The binder covers a patch of the bacterial large ribosomal subunit protein uL23 where helices meet loops, a surface rich in lysines and interspersed with acidic and hydrophobic side chains. It is an antibody Fv, numbered sequentially along each chain. Residues labelled heavy-chain or light-chain belong to the binder, and all others to the target. Every structure and outcome here is a computed prediction, with no laboratory measurement behind it.

Target sequence: MNRPVSEVLVAPVLSEKSVTMKDTQNRYTFKVCSAANKVDIKKAVETLFKVKVDKVRTMNFMGKMHKVGRYEGRRSDWKKAVVTVKAGQKIDLTDLPK

Starting design: VH: QVQLQQSRAELARPGASVKMSCKASGYFFPYPRDQWVKQRPGQALEWIGYIIRVFGYVKNNQKFKDKATLTADKSSSTAYMQLSSLTSDDSAVYYCARQESTTVYWGQGTTLTVSS VL: DIVLTQSPAILSVTPGDSVSLSCRASQSVLTNLHWYQQRSHESPRLLITYADDLKSGIPSRFSGNGSGTDFTLNINSVETEDFGMYFCQQDNPRSSTFGGGTKLEIK

Modelled complex:
């Protein structure tokens, strides 16, 4: 699905690992735009969720290959961000704009 | 660095509508949250709502749901607030405030006077 | 429906005094509490974000603390330009509320 303008934060990542980090370490995982840097991600999270971000860590992923040959059928690269929120604050993921 | 310029003072009759503007200049931020705040003379600030221009997303204070309509021009950095069915209680200074990250920039305010 | 109660309503002091202004929330706002200064006929000026984060350009005589429901703005050695109104604000993505204000005036 093609995302609209200002797509720094694409979606939350809700896996067993990411939920554990949320509950125990106040760390929130997002799928983010591959062009977004840590400053963009920090600002987006702080603006959208009204929290202060202590740390952003990013990880890049290559898109999966669909077929033989690595050029055709390959999905877009994507990026994951792990955002550490200031102690005593929380993100409510239902507050994302719909 | 960001500067917010609000539209000029308004004088309106009861029952009319007015539309105020808030134009930002300077630094570009892709997700600004443009808020509107009411302040009657000698009174506290009241939050009206906000718009996130790039999504067209609006959140209103329930108190102002039928009073204030928030919009924005997608191609310019301008937010608008329309107040409808004006009464003397709507006479106040109205501020726009742009949130970017943990920073908030304030406009100079627009004074609305509703003459009875 | 978060209500912020500021006290005292008026605080009369001599320049050089140190003061504390209180803001209490009707329910926990975690650390989402901000402090503003407003001089007569001026726009609000953000002093402190997230309870204790002093904004760039604000003199270091200002500080904030608190979490949950009880918050304090401190002004060490009040200067003549500090007189005016002070408001606390809570906000989150769903709503925002301002306190009624504390007037800091010269004794």
């Amino acid at each position: 699905m093609n995302r609209p303008v200002s797509e720094v934060l694409v979606a939350p990542v809700l896996s067993e690992k990411s939920v554990t980090m949320k509950d125990t370490q106040n760390r929130y995982t997002f799928k983010v735009c591959s062009a977004a840097n840590k400053v963009d991600i920090k600002k987006a999270v702080e603006t959208l969720f009204k929290v202060k971000v202590d740390k952003v860590r990013t990880m890049n992923f290559m898109g999966k290959m669909h077929k033989v040959g690595r050029y055709e059928g390959r999905r877009s690269d994507w990026k994951k961000a792990v955002v550490t929120v200031k102690a005593g604050q929380k993100i409510d993921l239902t507050d994302l704009p719909k | 660095q960001v500067q917010l310029q609000q539209s000029r003072a308004e004088l309106a009759r009861p029952g009319a509508s007015v539309k105020m503007s808030c134009k930002a200049s300077g630094y570009f931020f892709p997700y600004p949250r443009d808020q509107w705040v009411k302040q009657r003379p000698g009174q506290a600030l009241e939050w009206i709502g906000y718009i996130i221009r790039v999504f067209g997303y609006v959140k209103n204070n329930q108190k102002f749901k039928d009073k204030a309509t928030l919009t924005a021009d997608k191609s310019s950095s301008t937010a608008y607030m329309q107040l409808s069915s004006l009464t003397s209680d709507d006479s106040a200074v109205y501020y726009c405030a742009r949130q970017e990250s943990t920073t908030v920039y304030w406009g100079q305010g627009t004074t609305l006077t509703v003459s009875s | 429906d978060i209500v912020l109660t500021q006290s005292p309503a008026i605080l009369s002091v001599t320049p050089g005094d140190s003061v504390s202004l209180s803001c209490r929330a009707s329910q926990s706002v975690l650390t989402n509490l901000h402090w503003y200064q407003q001089r007569s006929h001026e726009s609000p000026r953000l002093l402190i974000t997230y309870a204790d984060d002093l904004k760039s350009g604000i003199p270091s005589r200002f500080s904030g603390n608190g979490s949950g429901t009880d918050f304090t703005l401190n002004i060490n050695s009040v200067e003549t330009e500090d007189f005016g109104m002070y408001f606390c604000q809570q906000d989150n993505p769903r709503s925002s509320t301002f306190g009624g204000g504390t007037k800091l005036e010269i004794k």

The first round combines heavy-chain R33A with light-chain T31I. The arginine hydrogen-bonds to the backbone of Thr47 and Leu48 but lies against the like-charged Lys50, while the threonine hydrogen-bonds to Gln89. The variant is a better predicted binder and becomes the running best. The alanine only grazes Thr47, the isoleucine rests on Lys86 and Gln89, and light-chain Asn32 now hydrogen-bonds to Gln89. Relief of charge repulsion and added packing may both help, although light-chain Asp91 loses its salt bridge to Lys50.

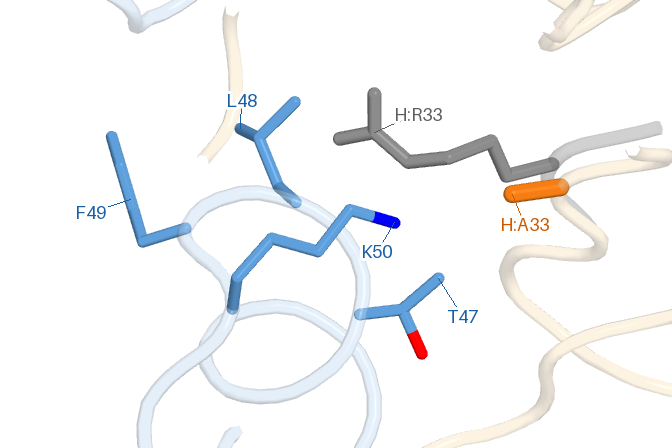
Heavy-chain R33A near Thr47, Leu48 and Lys50, with the old side chain gray, the new one orange and target residues blue. Throughout, dashed lines are the polar contacts of just the one model drawn; the text follows the consensus of the predictions, so the two can differ.

Round two makes heavy-chain Y31L, replacing a tyrosine that lies against Val5, Ala44, Thr47 and Leu48. Predicted binding is about the same, and the running best stands. Leucine reaches only Ala44 and Leu48, so this largely hydrophobic patch seems not to require a ring.

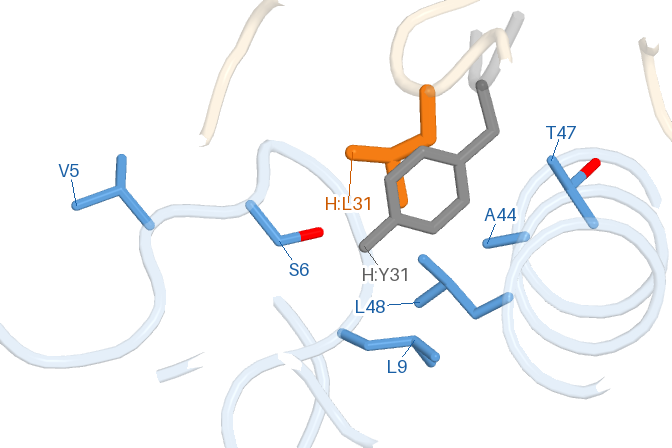
Heavy-chain Y31L among Val5, Ala44, Thr47 and Leu48.

Round three pairs heavy-chain V54T and S101F. The valine touches Val5; the serine sits against Lys43, hydrogen-bonds to Glu46 and bonds through its backbone to Thr47. This is a far poorer predicted binder, with no reliable placement on the target. Phenylalanine lacks the hydroxyl and may crowd the helix, though the valine change could also contribute.

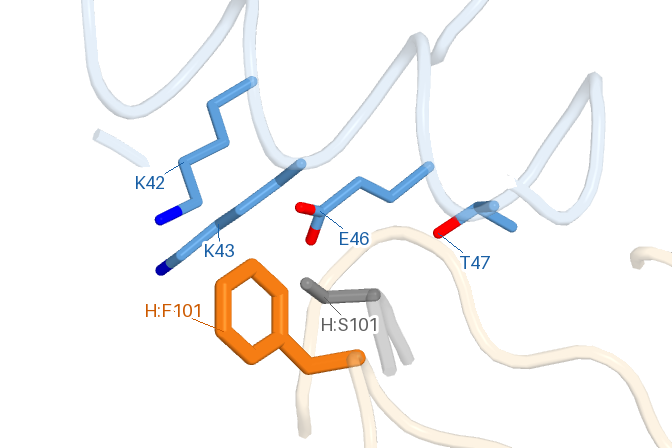
Heavy-chain S101F beside Lys43, Glu46 and Thr47.

In round four, heavy-chain Y50R and F55H accompany light-chain Y50L. The heavy-chain tyrosine rests on Lys50, and the phenylalanine on Val5, Ser6 and Pro97. The light-chain tyrosine hydrogen-bonds to the backbone of Lys50 and Val51 and also covers Lys52 and Gln89. The result is a poorer predicted binder. Arginine brings positive charge beside Lys50, histidine keeps only Pro97, and leucine retains Lys52 and Gln89 without the backbone bonds. Any of these could explain the decline.

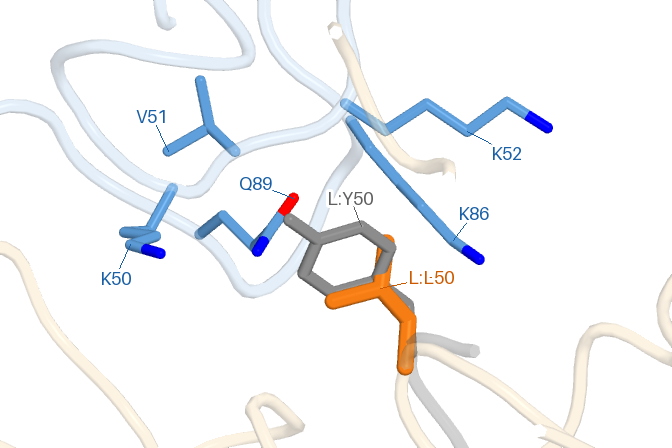
Light-chain Y50L near Lys50, Val51, Lys52 and Gln89.

Round five introduces heavy-chain F28Y with light-chain Y50F and D91R. The phenylalanine contacts Asn2, the tyrosine makes the backbone bonds just described, and the aspartate lies at the fringe of Lys50. A far poorer predicted binder emerges, without a trustworthy pose. Losing the tyrosine hydroxyl and placing arginine near a lysine are both plausible causes, but neither is isolated.

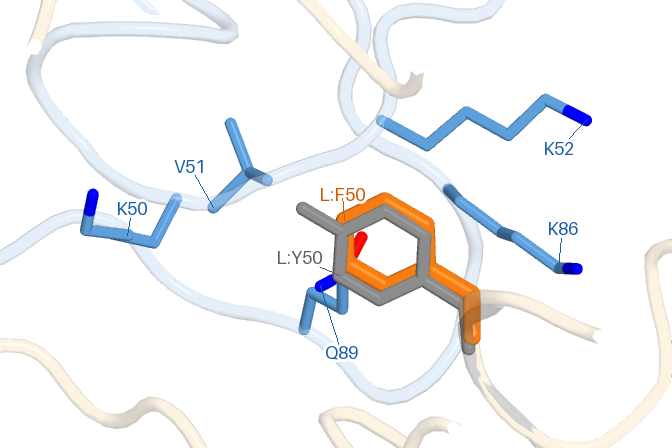
Light-chain Y50F, laid onto the earlier design's pose, near Lys50, Val51 and Lys52.

Round six tests heavy-chain S101P alone, at the serine that engages Lys43, Glu46 and Thr47. It is a far poorer predicted binder. Proline merely leans on Glu46, and neighbouring heavy-chain contacts rearrange. With neither a hydroxyl nor a backbone NH, it cannot donate hydrogen bonds, which probably accounts for much of the loss.

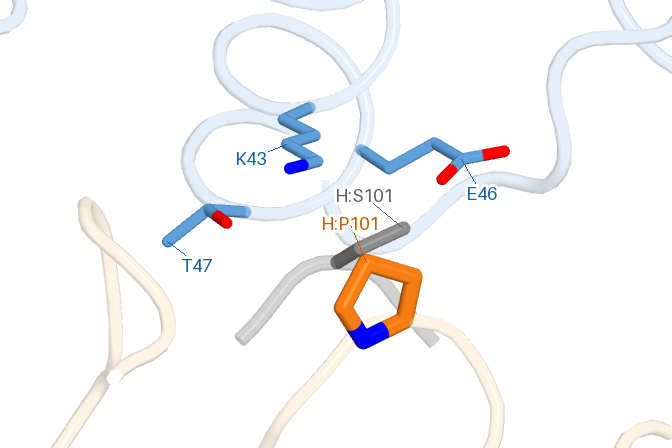
Heavy-chain S101P beside Lys43, Glu46 and Thr47.

Round seven changes the same helix-bound serine with heavy-chain S101Y. This too is a far poorer predicted binder, and the model cannot place it with confidence. Tyrosine has a hydroxyl, but at the far end of a large ring. All three substitutions suggest a site that needs a small residue able to hydrogen-bond at close range.

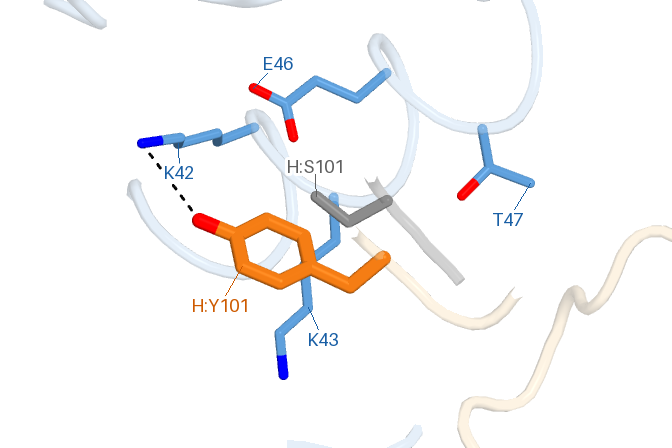
Heavy-chain S101Y beside Lys43, Glu46 and Thr47.

Round eight combines heavy-chain Y31L, P32Y and R53Q. The tyrosine covers Val5, Ala44, Thr47 and Leu48, whereas the proline and arginine have no steady target contact. The combination is a better predicted binder, and all three changes enter the running best. Leucine now keeps all four contacts, the new tyrosine brushes Thr47, and glutamine makes no lasting contact. Heavy-chain Phe29 and Pro30 both reach Val5, the former also touching Asp40. Since Y31L alone was neutral, the gain probably involves its companions, perhaps through a reshaped loop or less positive charge.

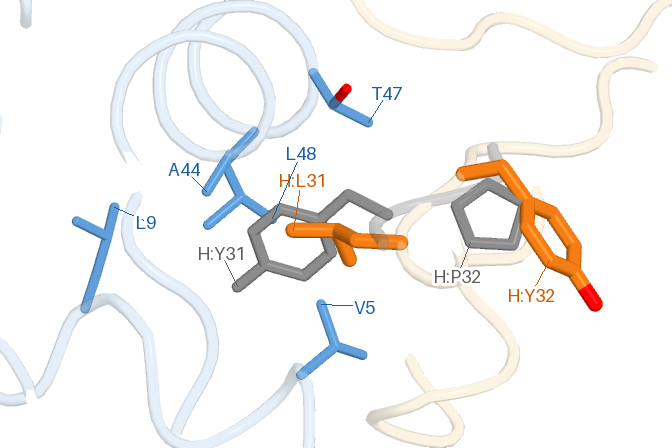
Heavy-chain Y31L and P32Y near Val5, Ala44, Thr47 and Leu48.

Round nine joins heavy-chain I52Y, at an isoleucine just within reach of Leu48, to light-chain D52N, at an aspartate salt-bridged to Lys86. The pair gives a poorer predicted binder. Tyrosine gains packing on Leu48 and a hydrogen bond to the Thr47 backbone, but asparagine offers Lys86 only a neutral hydrogen bond. Heavy-chain Val54 also leaves Val5, and heavy-chain Glu100 loses its salt bridge to Lys43. These losses apparently outweigh the additions.

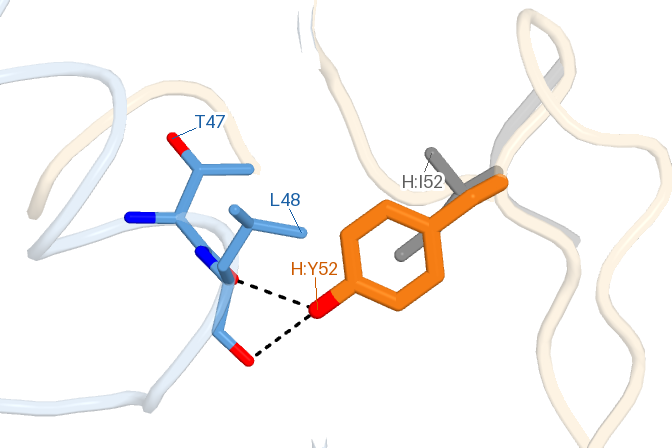
Heavy-chain I52Y next to Thr47 and Leu48.

Round ten makes heavy-chain F29Y, where the ring lies against Val5, Asp40 and Lys43. This is a better predicted binder and takes over as the running best. Tyrosine preserves the packing on Val5 and Lys43 and hydrogen-bonds to Asp40. The likely benefit is that a carboxylate formerly facing a nonpolar ring now has a donor. Elsewhere, light-chain Leu30 reaches Lys90, while heavy-chain Leu31 slips off Leu48.

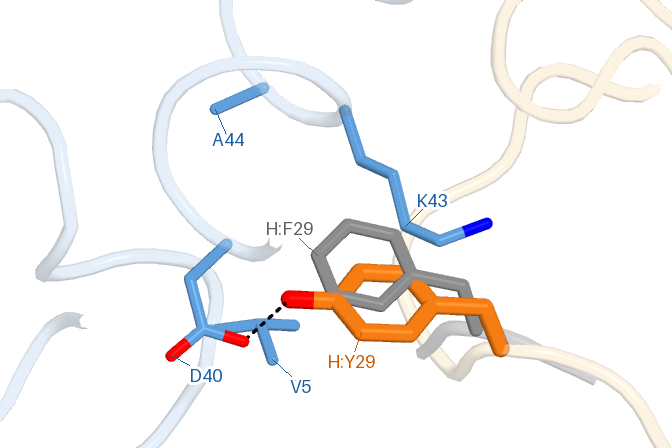
Heavy-chain F29Y among Val5, Asp40 and Lys43.

Round eleven brings together light-chain L30F, D52G and D53Q. The leucine touches Gln89 and Lys90, and both aspartates form salt bridges to Lys86, the second also to Lys52. The variant is a far poorer predicted binder, and its position on the target is unresolved. Removing both negative charges opposite these lysines is a likely cause, although the phenylalanine may share responsibility.

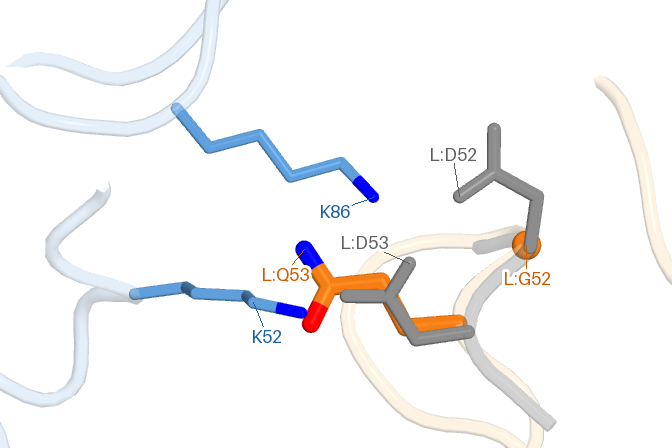
Light-chain D53Q and D52G, laid onto the earlier design's pose, near Lys52 and Lys86.

In round twelve, light-chain N92S shortens a side chain that only skims Lys50. Predicted binding is essentially unchanged, so the asparagine stays. Serine is equally peripheral, suggesting that little depends on this contact.

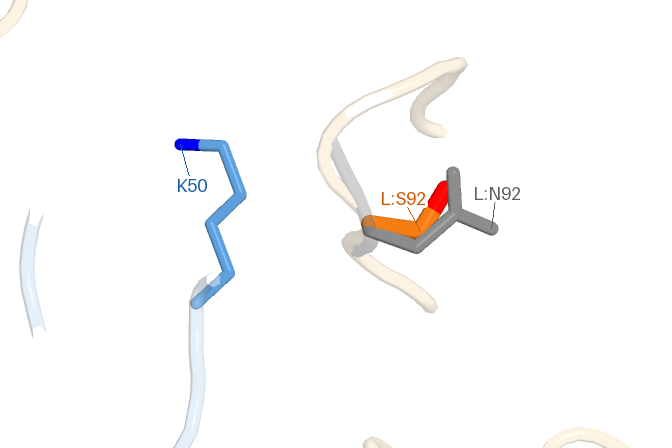
Light-chain N92S near Lys50.

Round thirteen couples light-chain N92S, at the edge of Lys50, with heavy-chain F28T, whose phenylalanine no longer touches the target consistently. The variant is a comparable predicted binder and is not adopted. Threonine is likewise out of contact and serine remains marginal. Heavy-chain Leu31 regains Leu48 without evident benefit.

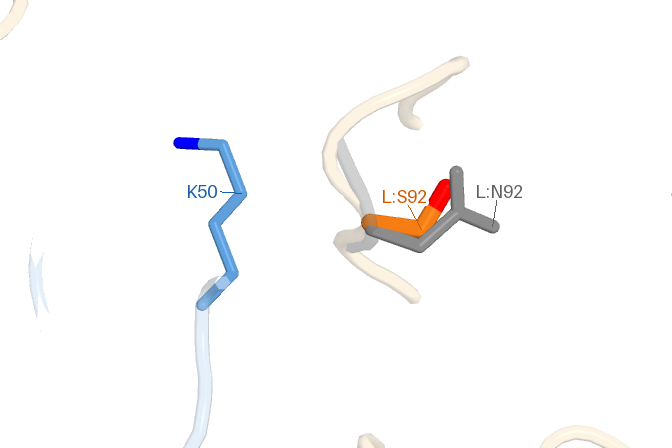
Light-chain N92S and the target's Lys50.

Round fourteen makes heavy-chain Q99W and light-chain L30Y. The glutamine hydrogen-bonds to Lys50, and the leucine rests on Gln89 and Lys90. The outcome is a poorer predicted binder. Tryptophan packs against Lys50 without that bond, and tyrosine shifts to Gly88. Light-chain Tyr50 also loses its bond to the Lys50 backbone, which light-chain Asn32 picks up. The added bulk may disturb the fit around this lysine.

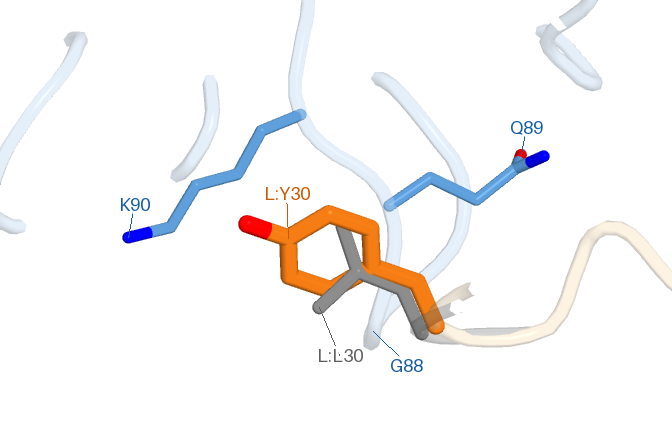
Light-chain L30Y near Gly88, Gln89 and Lys90.

Round fifteen combines heavy-chain F28T and T103D with light-chain N92S. Of the old residues, only the asparagine has even a glancing contact, with Lys50. Predicted binding stays level, and the running best is retained. The replacements are no more engaged, which probably explains the indifference, even though heavy-chain Glu100 loses its salt bridge to Lys43.

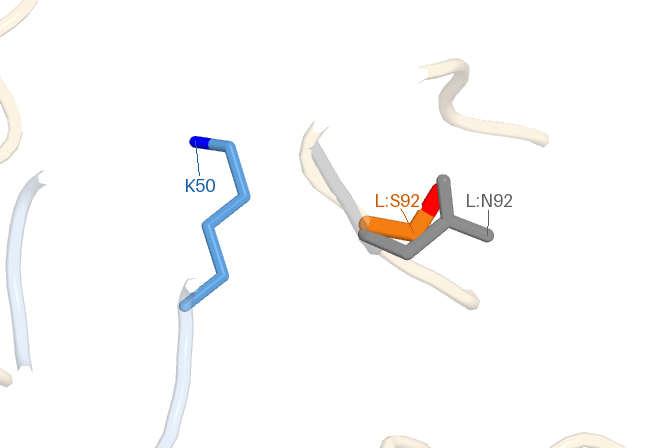
Light-chain N92S beside Lys50.

Round sixteen introduces heavy-chain Y50W and F55M. The tyrosine lies on Lys50, and the phenylalanine spans Ser6, Leu48 and Pro97. Together they yield a poorer predicted binder. Tryptophan still meets Lys50, but methionine gives up Ser6, and the salt bridge from light-chain Asp91 to Lys50, present again in the running best, disappears. Either thinner packing or disturbance around the lysine could be responsible.

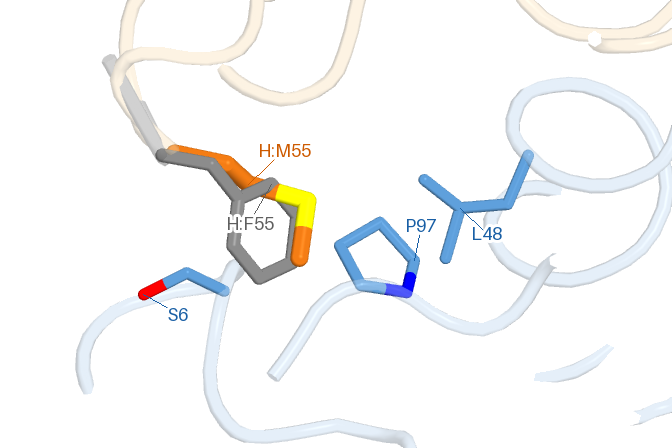
Heavy-chain F55M among Ser6, Leu48 and Pro97.

Round seventeen pairs heavy-chain Q99S with light-chain Y50W. The glutamine hydrogen-bonds to Lys50; the tyrosine bonds to the Lys50 and Val51 backbone and also covers Lys52, Lys86 and Gln89. This is a far poorer predicted binder. Serine hardly reaches Thr47 or Lys50, and tryptophan keeps only its packing from Lys50 to Lys52. Heavy-chain Tyr29 also loses Val5 and Asp40, suggesting that weakening the central hydrogen bonds unsettles the wider interface.

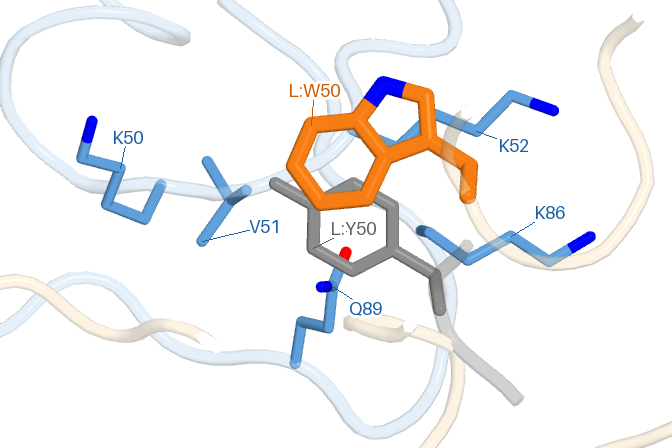
Light-chain Y50W near Lys50, Val51, Lys52, Lys86 and Gln89.

Round eighteen tests heavy-chain T103D alone, at a threonine with no steady target contact. It is neither a better nor a poorer predicted binder and is set aside. The aspartate finds no partner either, so negative charge seems to offer little away from the lysines.

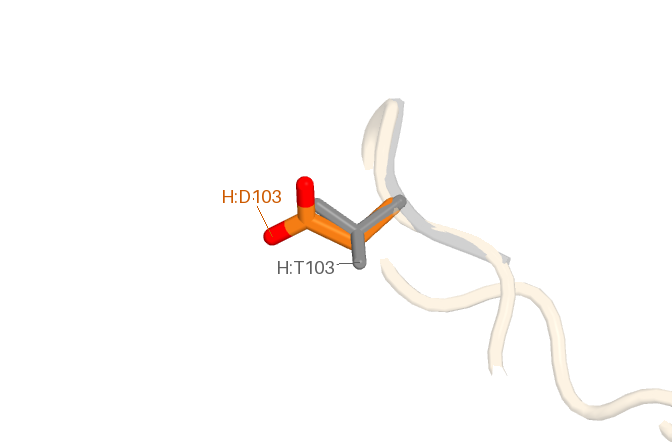
Heavy-chain T103D, with no target residue close enough to be drawn.

The best design overall comes from round ten and carries heavy-chain F29Y, Y31L, P32Y, R33A and R53Q with light-chain T31I. It is a far better predicted binder than the starting design, and its interface is modelled with confidence.

Final design: VH: QVQLQQSRAELARPGASVKMSCKASGYFYPLYADQWVKQRPGQALEWIGYIIQVFGYVKNNQKFKDKATLTADKSSSTAYMQLSSLTSDDSAVYYCARQESTTVYWGQGTTLTVSS VL: DIVLTQSPAILSVTPGDSVSLSCRASQSVLINLHWYQQRSHESPRLLITYADDLKSGIPSRFSGNGSGTDFTLNINSVETEDFGMYFCQQDNPRSSTFGGGTKLEIK

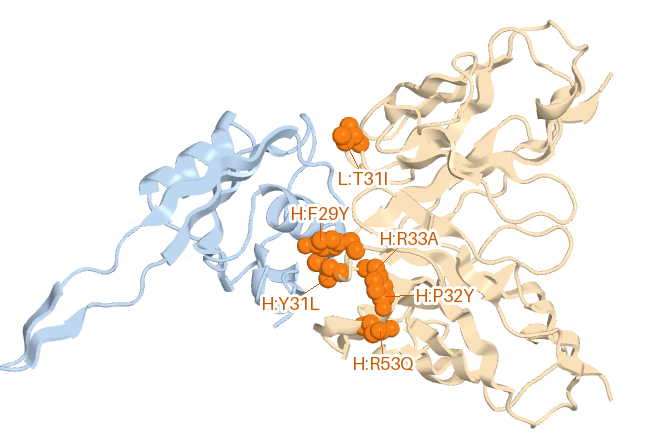
The final complex, with the target pale blue, the binder pale orange and side chains that differ from the start as orange spheres.

On the helical part of this target, the predictions favor small, polar heavy-chain Ser101 against Glu46 and Thr47, and heavy-chain Tyr29, whose ring packs while its hydroxyl meets Asp40. These are the preferences best supported by single changes. The adjoining surface around Val5, Ala44, Leu48 and Pro97 suits hydrophobic side chains such as heavy-chain Leu31, Val54 and Phe55.

In the loops, the evidence comes from combined changes and is less certain. The predictions favor light-chain Tyr50 bonded to the Lys50 and Val51 backbone, with heavy-chain Gln99, heavy-chain Tyr50 and light-chain Asp91 around the Lys50 side chain. They also favor acidic light-chain Asp52 and Asp53 opposite Lys52 and Lys86, and aliphatic light-chain Leu30 and Ile31 by Gln89. Positive charge has a place where the target is acidic, as light-chain Arg94 shows beside Asp92 and Asp95, though it was never varied. The predictions argue against arginine near Lys50, against removing the lysines' acidic partners, against aromatic rings or proline at heavy-chain position 101, and against trading central hydrogen bonds for bulk.